The target is a DUF4224 domain-containing protein from Herbaspirillum.

Target sequence: MFLNDEELFELTGKQRASSQQKALNQMGITFRVRADGKTLVLKETIHQLFSEKPPSTPKREFKMNLEKAK

Starting nanobody, numbered sequentially along the chain: QVQLQESGGGLVQAGGSLRLSCTASGRTDGLNPMGWFRQAPGKEREFVATVSRSGRSTDYADSVKGRFTISRDNAKNTVYLQMNSLKPEDTAVYYCAALEIDLSRGPSFSSYWGQGTQVTVSS

Co-folded model of the target and the binder:
């Protein structure tokens, strides 16, 4: 149901819960915080990421099909 | 830049087996997880299975648990879906997909998709 510790580390690159949560926020990935402070990410959230747009980082200059940049 | 290419689709009788392969090329180091989705006619695309970069973590849709097995060979940049005990309900276009997680310079992700391979299970 939720990601385990190894999966969380593979996703965020962080071991500490606060650092994981900061990374998840920057990636726009939904998470919850358990009462003891642990980071919880549903496996279903990961499945949905395949279809979601990444967090907005302005795409400039590495154009691919950017001719419509008005 | 990642390209995914599926193979192994086809026509099979109910109760039969089929193995799908998906080979990744390009910048493959950051692909985690990789997986399979499928879309049957008139239905939305649905999750089938995922496998972590290490190969140790897998997840399956309830409808395929016990019948499908996902695995990954990182030396070949290939993910496999072994489909056993196939049912007509498994008929769909199967898509390989991967997430690229970039942990440098502010964490982000990108998704990549193959073009799909048709699986048809006759009764």
């Amino acid at each position: 149901m939720f990601l385990n510790d190894e999966e969380l580390f593979e996703l965020t690159g962080k071991q500490r819960a606060s650092s994981q949560q900061k990374a998840l926020n920057q990636m726009g990935i939904t998470f919850r915080v358990r009462a003891d402070g642990k980071t919880l990410v549903l496996k279903e959230t990961i499945h949905q990421l395949f279809s979601e747009k990444p967090p907005s980082t302005p795409k400039r200059e590495f154009k691919m099909n950017l001719e419509k940049a008005k | 830049q990642v390209q995914l290419q599926e193979s192994g689709g086809g026509l099979v009788q109910a109760g039969g087996s089929l193995r799908l392969s998906c080979t990744a090329s390009g910048r493959t180091d950051g692909l985690n997880p990789m997986g399979w989705f499928r879309q049957a006619p008139g239905k939305e695309r649905e999750f089938v299975a995922t496998v972590s970069r290490s190969g140790r973590s897998t997840d399956y849709a309830d409808s395929v648990k016990g019948r499908f097995t996902i695995s990954r060979d990182n030396a070949k940049n290939t993910v496999y879906l072994q489909m056993n005990s196939l049912k007509p309900e498994d008929t769909a276009v199967y898509y390989c997909a991967a997430l690229e997680i970039d942990l440098s310079r502010g964490p982000s992700f990108s998704s990549y998709w193959g073009q799909g391979t048709q699986v048809t299970v006759s009764s």

Every structure and outcome here is a computed prediction, and none has been checked by experiment.

Problem: If the binder carried A98R/L99V, would its binding to the target get stronger?

Solution: No, it is predicted to weaken, so the starting design remains the parent, the design on which edits are made. In its CDR3, Leu99 rests against the target's Leu49 and Phe50, while Ala98 only grazes Phe50. The variant cannot be placed reliably on the target. Valine may reach those hydrophobic side chains less well, or the long, charged arginine may not fit, but this step cannot separate the two.

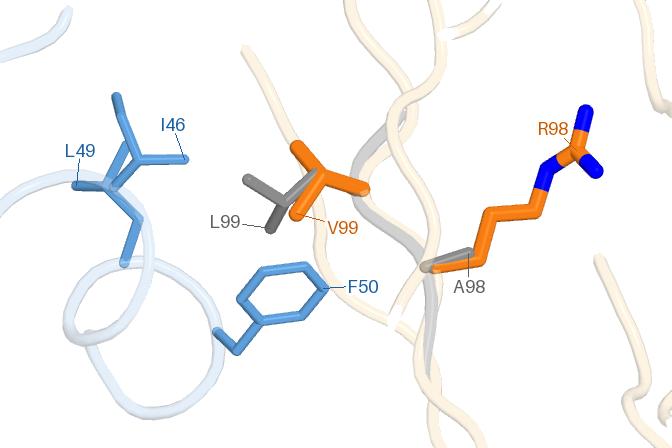
A98R/L99V laid onto the parent's pose, with old side chains in gray, new ones in orange and the target's Ile46, Leu49 and Phe50 in blue. Here and below, any dashes link polar atoms that lie close in one sampled model; the text counts only contacts that most of the models share.

Problem: Should we worry that S52Y might wreck binding?

Solution: No, it is expected to enhance binding, and this variant becomes the parent. In CDR2, Ser52 hardly reaches the target's Glu10, whereas Tyr52 lies against both Glu7 and Glu10. Glu10 also gains hydrogen bonds from the binder's Ser57 and the backbone of its Arg53 and Ser54. The broad ring probably settles the loop against this acidic helix, outweighing contacts lost with the target's Thr12, Ala23 and Ile46.

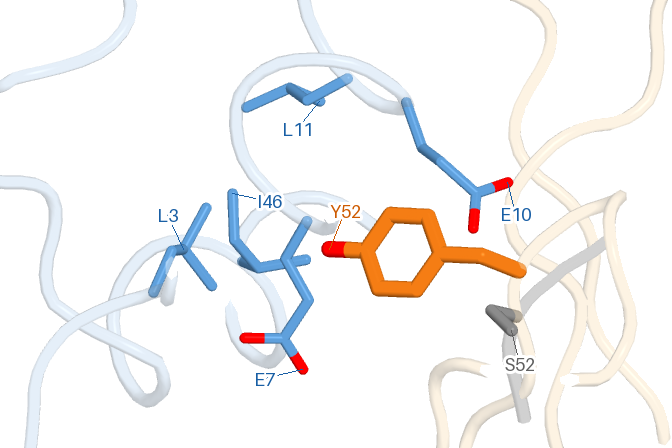
S52Y beside the target's Leu3, Glu7, Glu10, Leu11 and Ile46.

Problem: What is the likely effect of S57K?

Solution: A predicted loss in binding, so the edit is dropped. Ser57 in CDR2 hydrogen-bonds to the target's Glu10. Lys57 instead runs along the target's Glu6 and Glu7 and forms a salt bridge with Glu6. A positive charge looks well suited to such a surface, and the contacts alone do not explain why it fares worse.

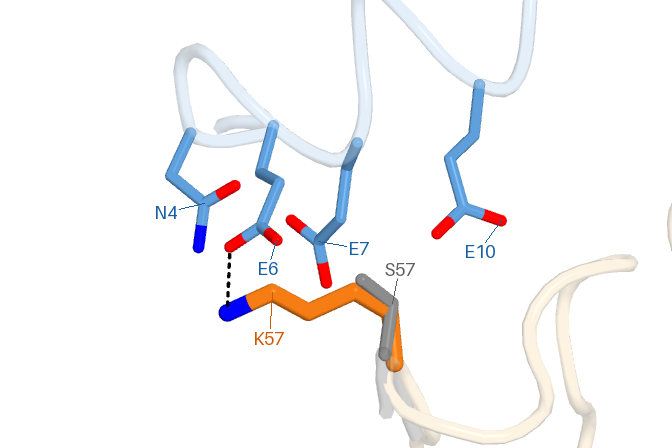
S57K near the target's Asn4, Glu6, Glu7 and Glu10.

Problem: Is R53Y an upgrade?

Solution: No, the prediction is more of a sidegrade, and the parent stays. Arginine or tyrosine, this CDR2 residue hydrogen-bonds to the target's Glu10 through its backbone, which probably explains why the side chain matters little. Other contacts rearrange without net benefit: the binder's Asn32 gains a hydrogen bond to Glu10, for example, while its Ser57 loses one.

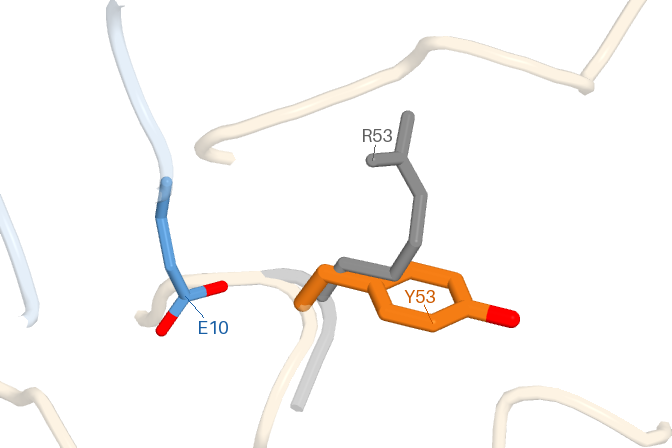
R53Y with the target's Glu10.

Problem: Were the binder to carry L99I, how would it fare relative to the parent?

Solution: It is predicted to be on par, so Leu99 is retained. Both isomers sit against the target's Leu49 and Phe50. This CDR3 position seems to tolerate different branching when size and hydrophobicity are preserved.

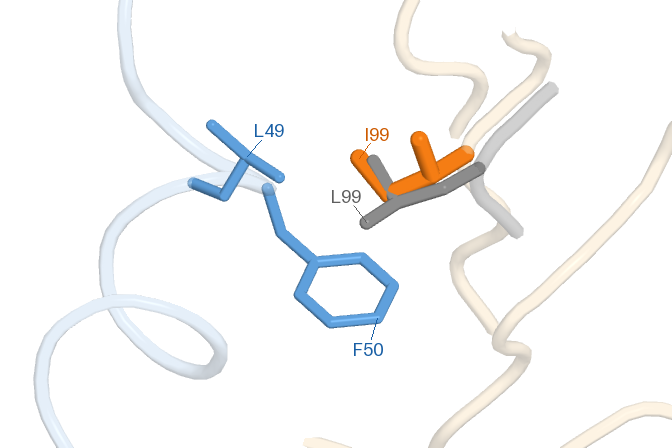
L99I next to the target's Leu49 and Phe50.

Problem: If the binder carried R56G, would it hold the target more tightly?

Solution: No, predicted binding stays about the same, and the parent is unchanged. Arg56 in CDR2 forms a salt bridge with the target's Glu6, while Gly56 makes no lasting contact. Among other shifts, the binder's Ile101 and Leu103 pick up the target's Leu11 and Thr12, respectively. Either such gains compensate, or the bridge is worth little, as is common for charge pairs exposed to water.

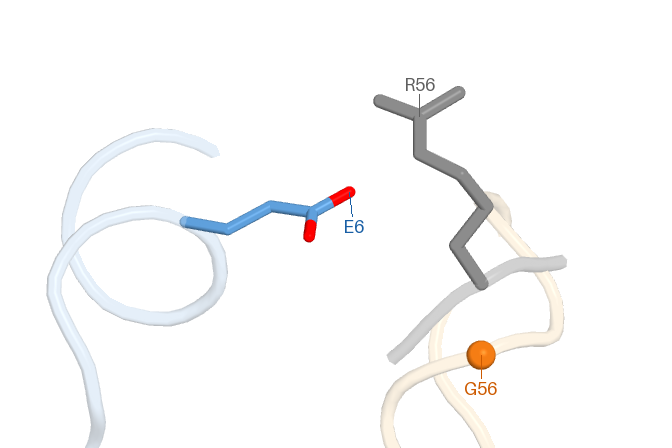
R56G with the target's Glu6.

Problem: Is there reason to fear that G35M will harm binding?

Solution: Yes, binding is predicted to worsen, and the edit is discarded. Gly35 in CDR1 just brushes the target's Phe50. Met35 presses against Ile46, His47 and Phe50 of that helix, but the pose shifts. The binder's Pro33 and Thr50 come away from Phe50, and its Asp59 loses a hydrogen bond to His47. The added bulk appears to win its own contacts by displacing those of its neighbors.

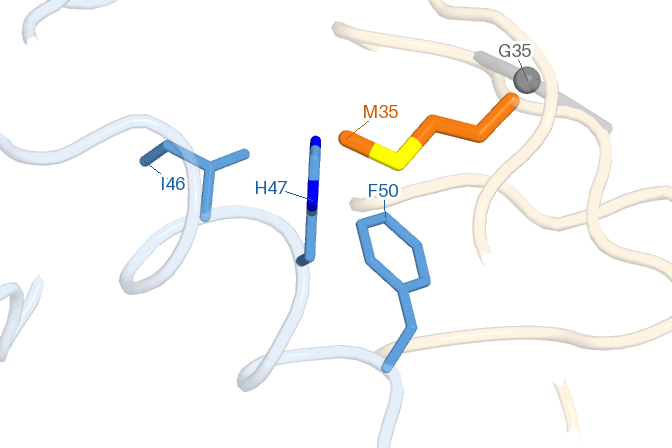
G35M, with the parent laid onto the new pose, near the target's Ile46, His47 and Phe50.

Problem: What effect should we expect from A98W/F109L?

Solution: A loss in modelled binding, so neither CDR3 edit is kept. Trp98 skims the target's Phe50 as alanine does, and Leu109 meets the target's Leu49 as phenylalanine does. The visible losses lie elsewhere: the binder's Thr50 leaves Phe50, and its Ser57 and Asp59 give up polar links to the target's Glu10 and Lys43. The harm may be indirect, and it cannot be assigned to either edit alone.

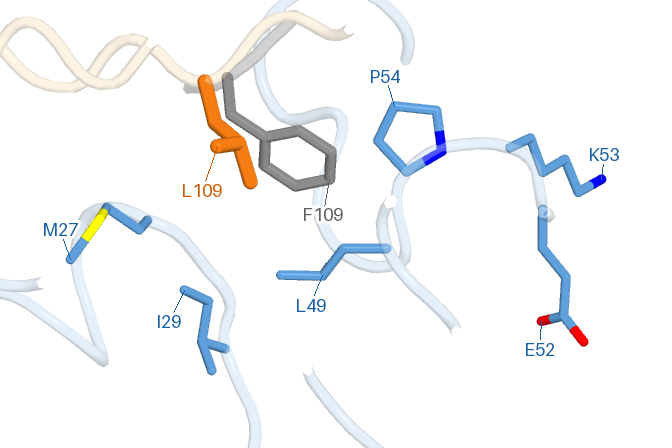
F109L among the target's Met27, Ile29, Leu49 and Pro54.

Problem: Is A97Y an upgrade?

Solution: No, it is a large predicted downgrade, and the parent stands. Ala97 in CDR3 sets its methyl group directly against the target's Phe50. With tyrosine there, no dependable binding arrangement emerges. The likeliest reading is that the target's ring already occupies the space a tyrosine would need.

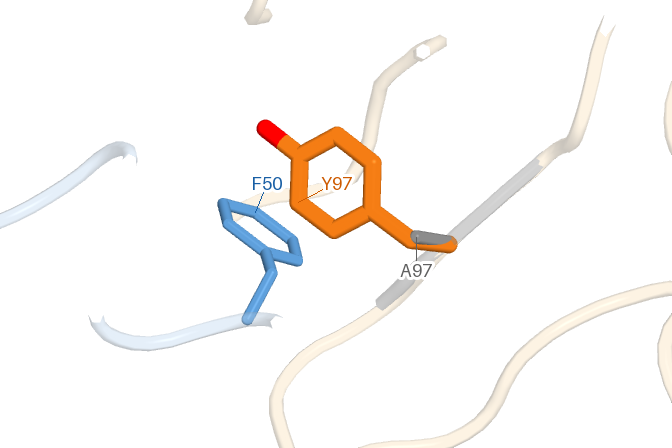
A97Y laid onto the parent's pose, beside the target's Phe50.

Problem: With S104W, how would the binder compare with the parent?

Solution: It is expected to be on par, and the edit is left behind. Neither serine nor tryptophan at this CDR3 position stays in touch with the target. A large aromatic side chain presumably adds little without a surface to lie against.

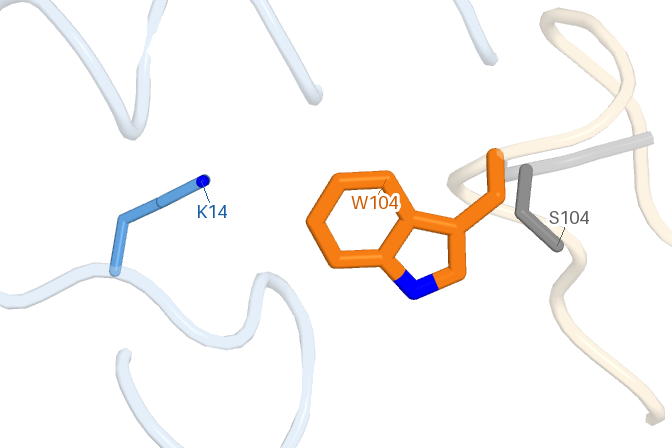
S104W shown with the target's Lys14.

Problem: If the binder carried S108Q, would binding get stronger?

Solution: No, computed binding stays about the same, so Ser108 remains. This CDR3 serine lightly brushes the target's Gln26 and Pro54, and glutamine brushes Gln26 and Met27. The longer polar side chain seems merely to exchange one marginal contact for another.

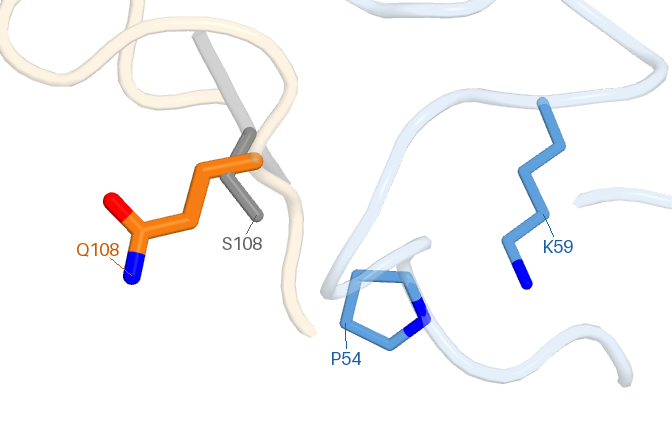
S108Q shown with the target's Pro54 and Lys59.

Problem: Should we be concerned that R105L might spoil binding?

Solution: No, it is predicted to leave binding alone, and the parent carries on. Neither Arg105 nor Leu105 in CDR3 engages the target consistently, which may be why the charge is dispensable. Nearby, the binder's Phe109 gains contact with the target's Lys53, while the binder's Pro107 loses contact with the target's Gln26.

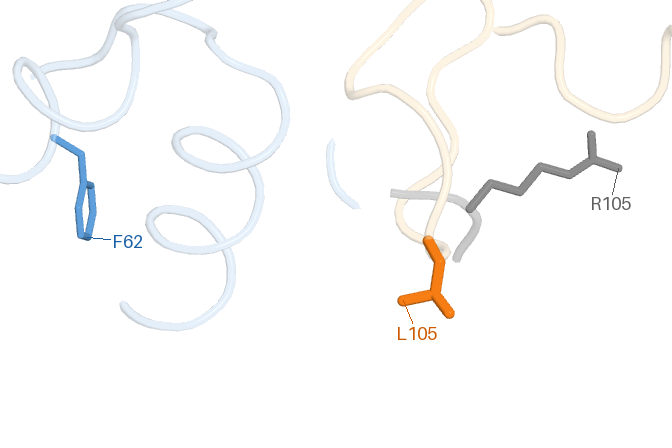
R105L shown with the target's Phe62.

Problem: What is R56S likely to do?

Solution: No real change is predicted, and the edit is not adopted. The salt bridge from the binder's Arg56 to the target's Glu6 dwindles to a glancing touch with serine. Hydrogen bonds reshuffle around it, with the binder's Ser54 gaining one to Glu6 and its Ser57 losing one to the target's Glu10. As with glycine, CDR2 appears able to manage without this bridge.

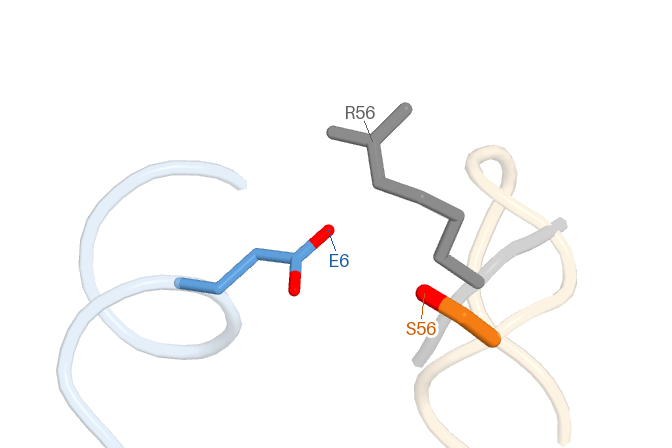
R56S beside the target's Glu6.

Problem: Does L103F/F109Y count as an upgrade?

Solution: Yes, it is a predicted upgrade, and both CDR3 edits enter the parent. Leu103 lies against the target's Ala23 and Met27, whereas Phe103 covers the target's Leu11, Thr12 and Gly13. Tyr109 keeps phenylalanine's contact with the target's Leu49 and adds Met27, Ile29 and Pro54. The binder's Ile101 also moves from Met27 to Leu11, and some polar links are exchanged. Wider coverage of this largely nonpolar surface plausibly explains the gain, though neither edit can claim it alone.

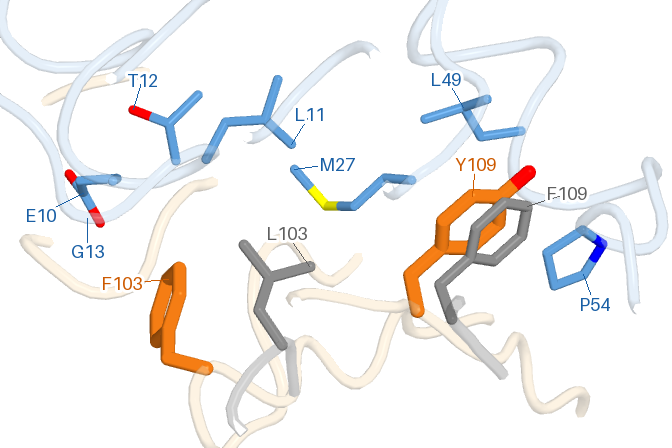
L103F/F109Y with the target's Leu11, Thr12, Gly13, Met27, Leu49 and Pro54.

Problem: Were the binder to carry S54R, how would it fare against the target?

Solution: About as well as the parent, by prediction, so this step changes nothing. Ser54 in CDR2 hydrogen-bonds to the target's Glu6 and Glu10. Arg54 instead lies along both and forms a salt bridge with Glu6, while the binder's Asn32 loses its bond to the Glu10 backbone. It looks like an even trade of polar interactions.

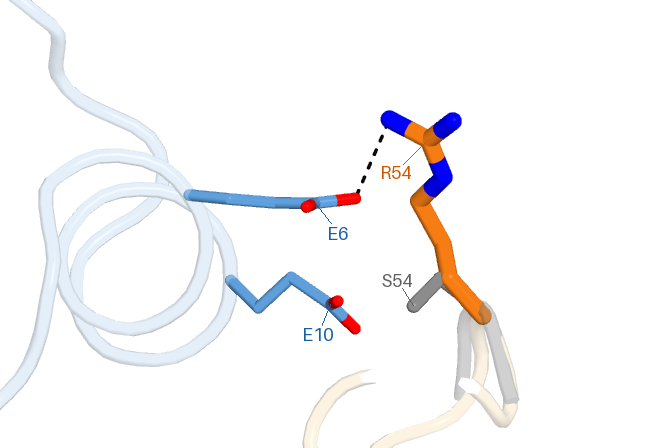
S54R near the target's Glu6 and Glu10.

Problem: If the binder carried P33I, would its binding strengthen?

Solution: Yes, it is predicted to strengthen, and the edit is carried forward. Pro33 in CDR1 contacts the target's Phe50, and Ile33 reaches both Phe50 and the neighboring Ile46. The branched hydrocarbon probably fits this hydrophobic helix face more fully. The gain comes even though the binder's Asn32 loses a hydrogen bond to the target's Glu10 and the binder's Asp59 draws away from the target's Lys43.

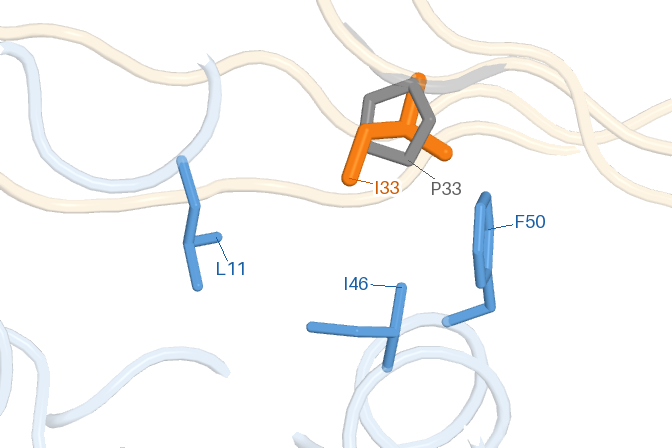
P33I beside the target's Leu11, Ile46 and Phe50.

Problem: Should we worry about what A97P/A98M does to binding?

Solution: Yes, binding is expected to worsen, so both CDR3 alanines stay. Pro97 still meets the target's Phe50, and Met98 still only grazes it. The binder's Phe37 and Asp59 even gain contacts with the target's His47 and Lys43, so the contacts do not account for the loss. Proline may strain the backbone or methionine may crowd the binder's own residues, but neither is tested alone.

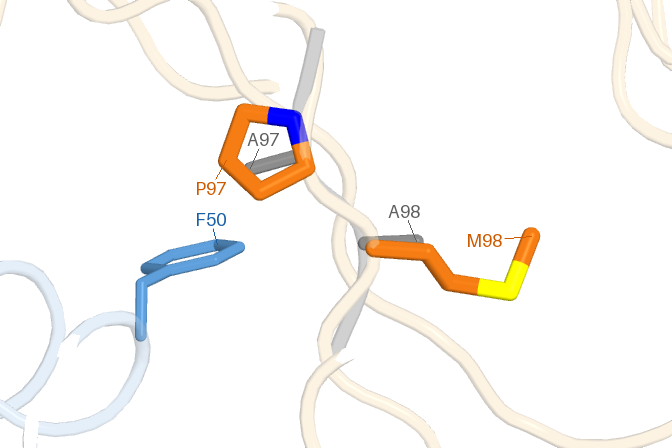
A97P/A98M with the target's Phe50.

Problem: What is the likely effect of T50L/S54R?

Solution: A predicted gain in binding, and both CDR2 edits join the parent. The binder's Thr50 rests on the target's Phe50, whereas its replacement, Leu50, only skims the target's Ile46, His47 and Phe50. Ser54 hydrogen-bonds to the target's Glu10, while Arg54 lies against it and bonds through the backbone. The binder's Gly55 adds a backbone bond to Glu10, its Asp59 regains the target's Lys43, and its Arg56 loses the bridge to the target's Glu6. A closer wrap around Glu10 may help. Still, S54R alone is neutral on an earlier parent and T50L is never tried alone, so the credit goes to the pair.

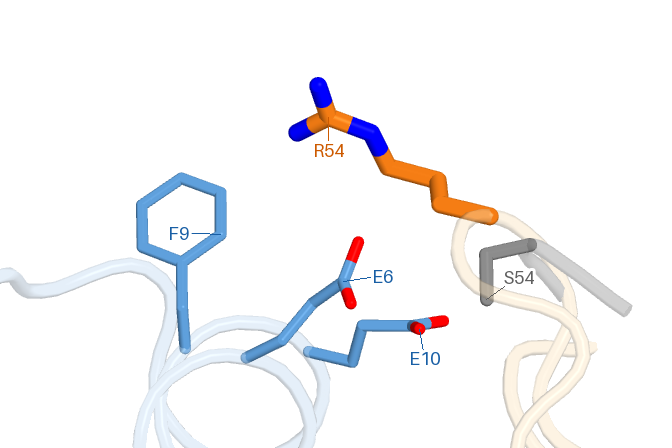
S54R beside the target's Glu6, Phe9 and Glu10.

Problem: Is L50W/Y109V an upgrade?

Solution: No, it is predicted to be a severe downgrade, and the parent is kept. Leu50 in CDR2 sits at the edge of the target's Ile46, His47 and Phe50, and Tyr109 in CDR3 spans the target's Met27, Ile29, Leu49 and Pro54. The variant has no trustworthy placement from which to read new contacts. Tryptophan may crowd the first patch, valine may leave the second uncovered, or both.

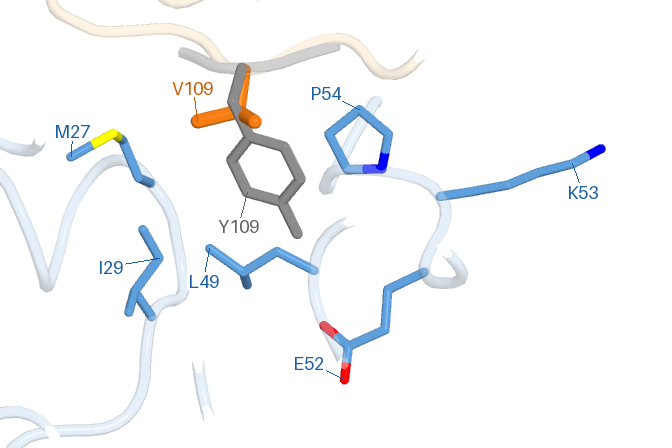
Y109V laid onto the parent's pose, near the target's Met27, Ile29, Leu49 and Pro54.

The best design overall carries P33I/T50L/S52Y/S54R/L103F/F109Y. It is predicted to bind far better than the starting nanobody, through a confidently modelled interface.

Final sequence: QVQLQESGGGLVQAGGSLRLSCTASGRTDGLNIMGWFRQAPGKEREFVALVYRRGRSTDYADSVKGRFTISRDNAKNTVYLQMNSLKPEDTAVYYCAALEIDFSRGPSYSSYWGQGTQVTVSS

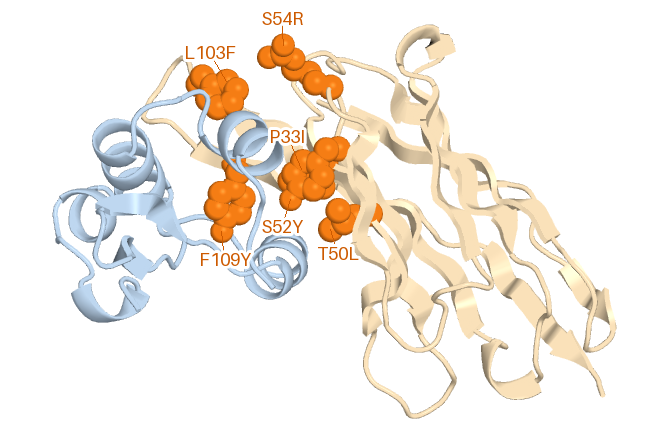
The whole final complex, with the target in pale blue, the binder in pale orange and the side chains that differ from the start as orange spheres.

What, then, does this target want from a binder? The predictions first favor a snug hydrophobic surround for its Phe50. The binder supplies this with aliphatic Ile33 and Leu99, small Ala97 and the framework aromatics Phe37 and Trp113, while Ser111 and Trp113 hydrogen-bond to the Phe50 backbone. Alongside, the binder's Phe47 and Asp59 hold the target's His47.

At the target's acidic Glu7 and Glu10, the predictions favor a tyrosine at binder position 52 and backbone hydrogen bonds from residues 53 to 55, with Leu50 and Arg54 favored together in the same CDR. Across the target's Leu11, Met27, Ile29 and Leu49, they favor broad nonpolar coverage from CDR3, provided by the aromatic pair Phe103 and Tyr109 with Ile101 and Pro107.

They give little reward for a salt bridge to the target's Glu6, or for the swaps tried at binder positions 53, 56, 104, 105 and 108. They disfavor lysine at binder position 57, the L50W/Y109V pair and every tested pair that replaces Ala98. They also argue against bulk at the binder's Gly35 and especially Ala97, where small residues appear to leave the target's Phe50 the room it needs.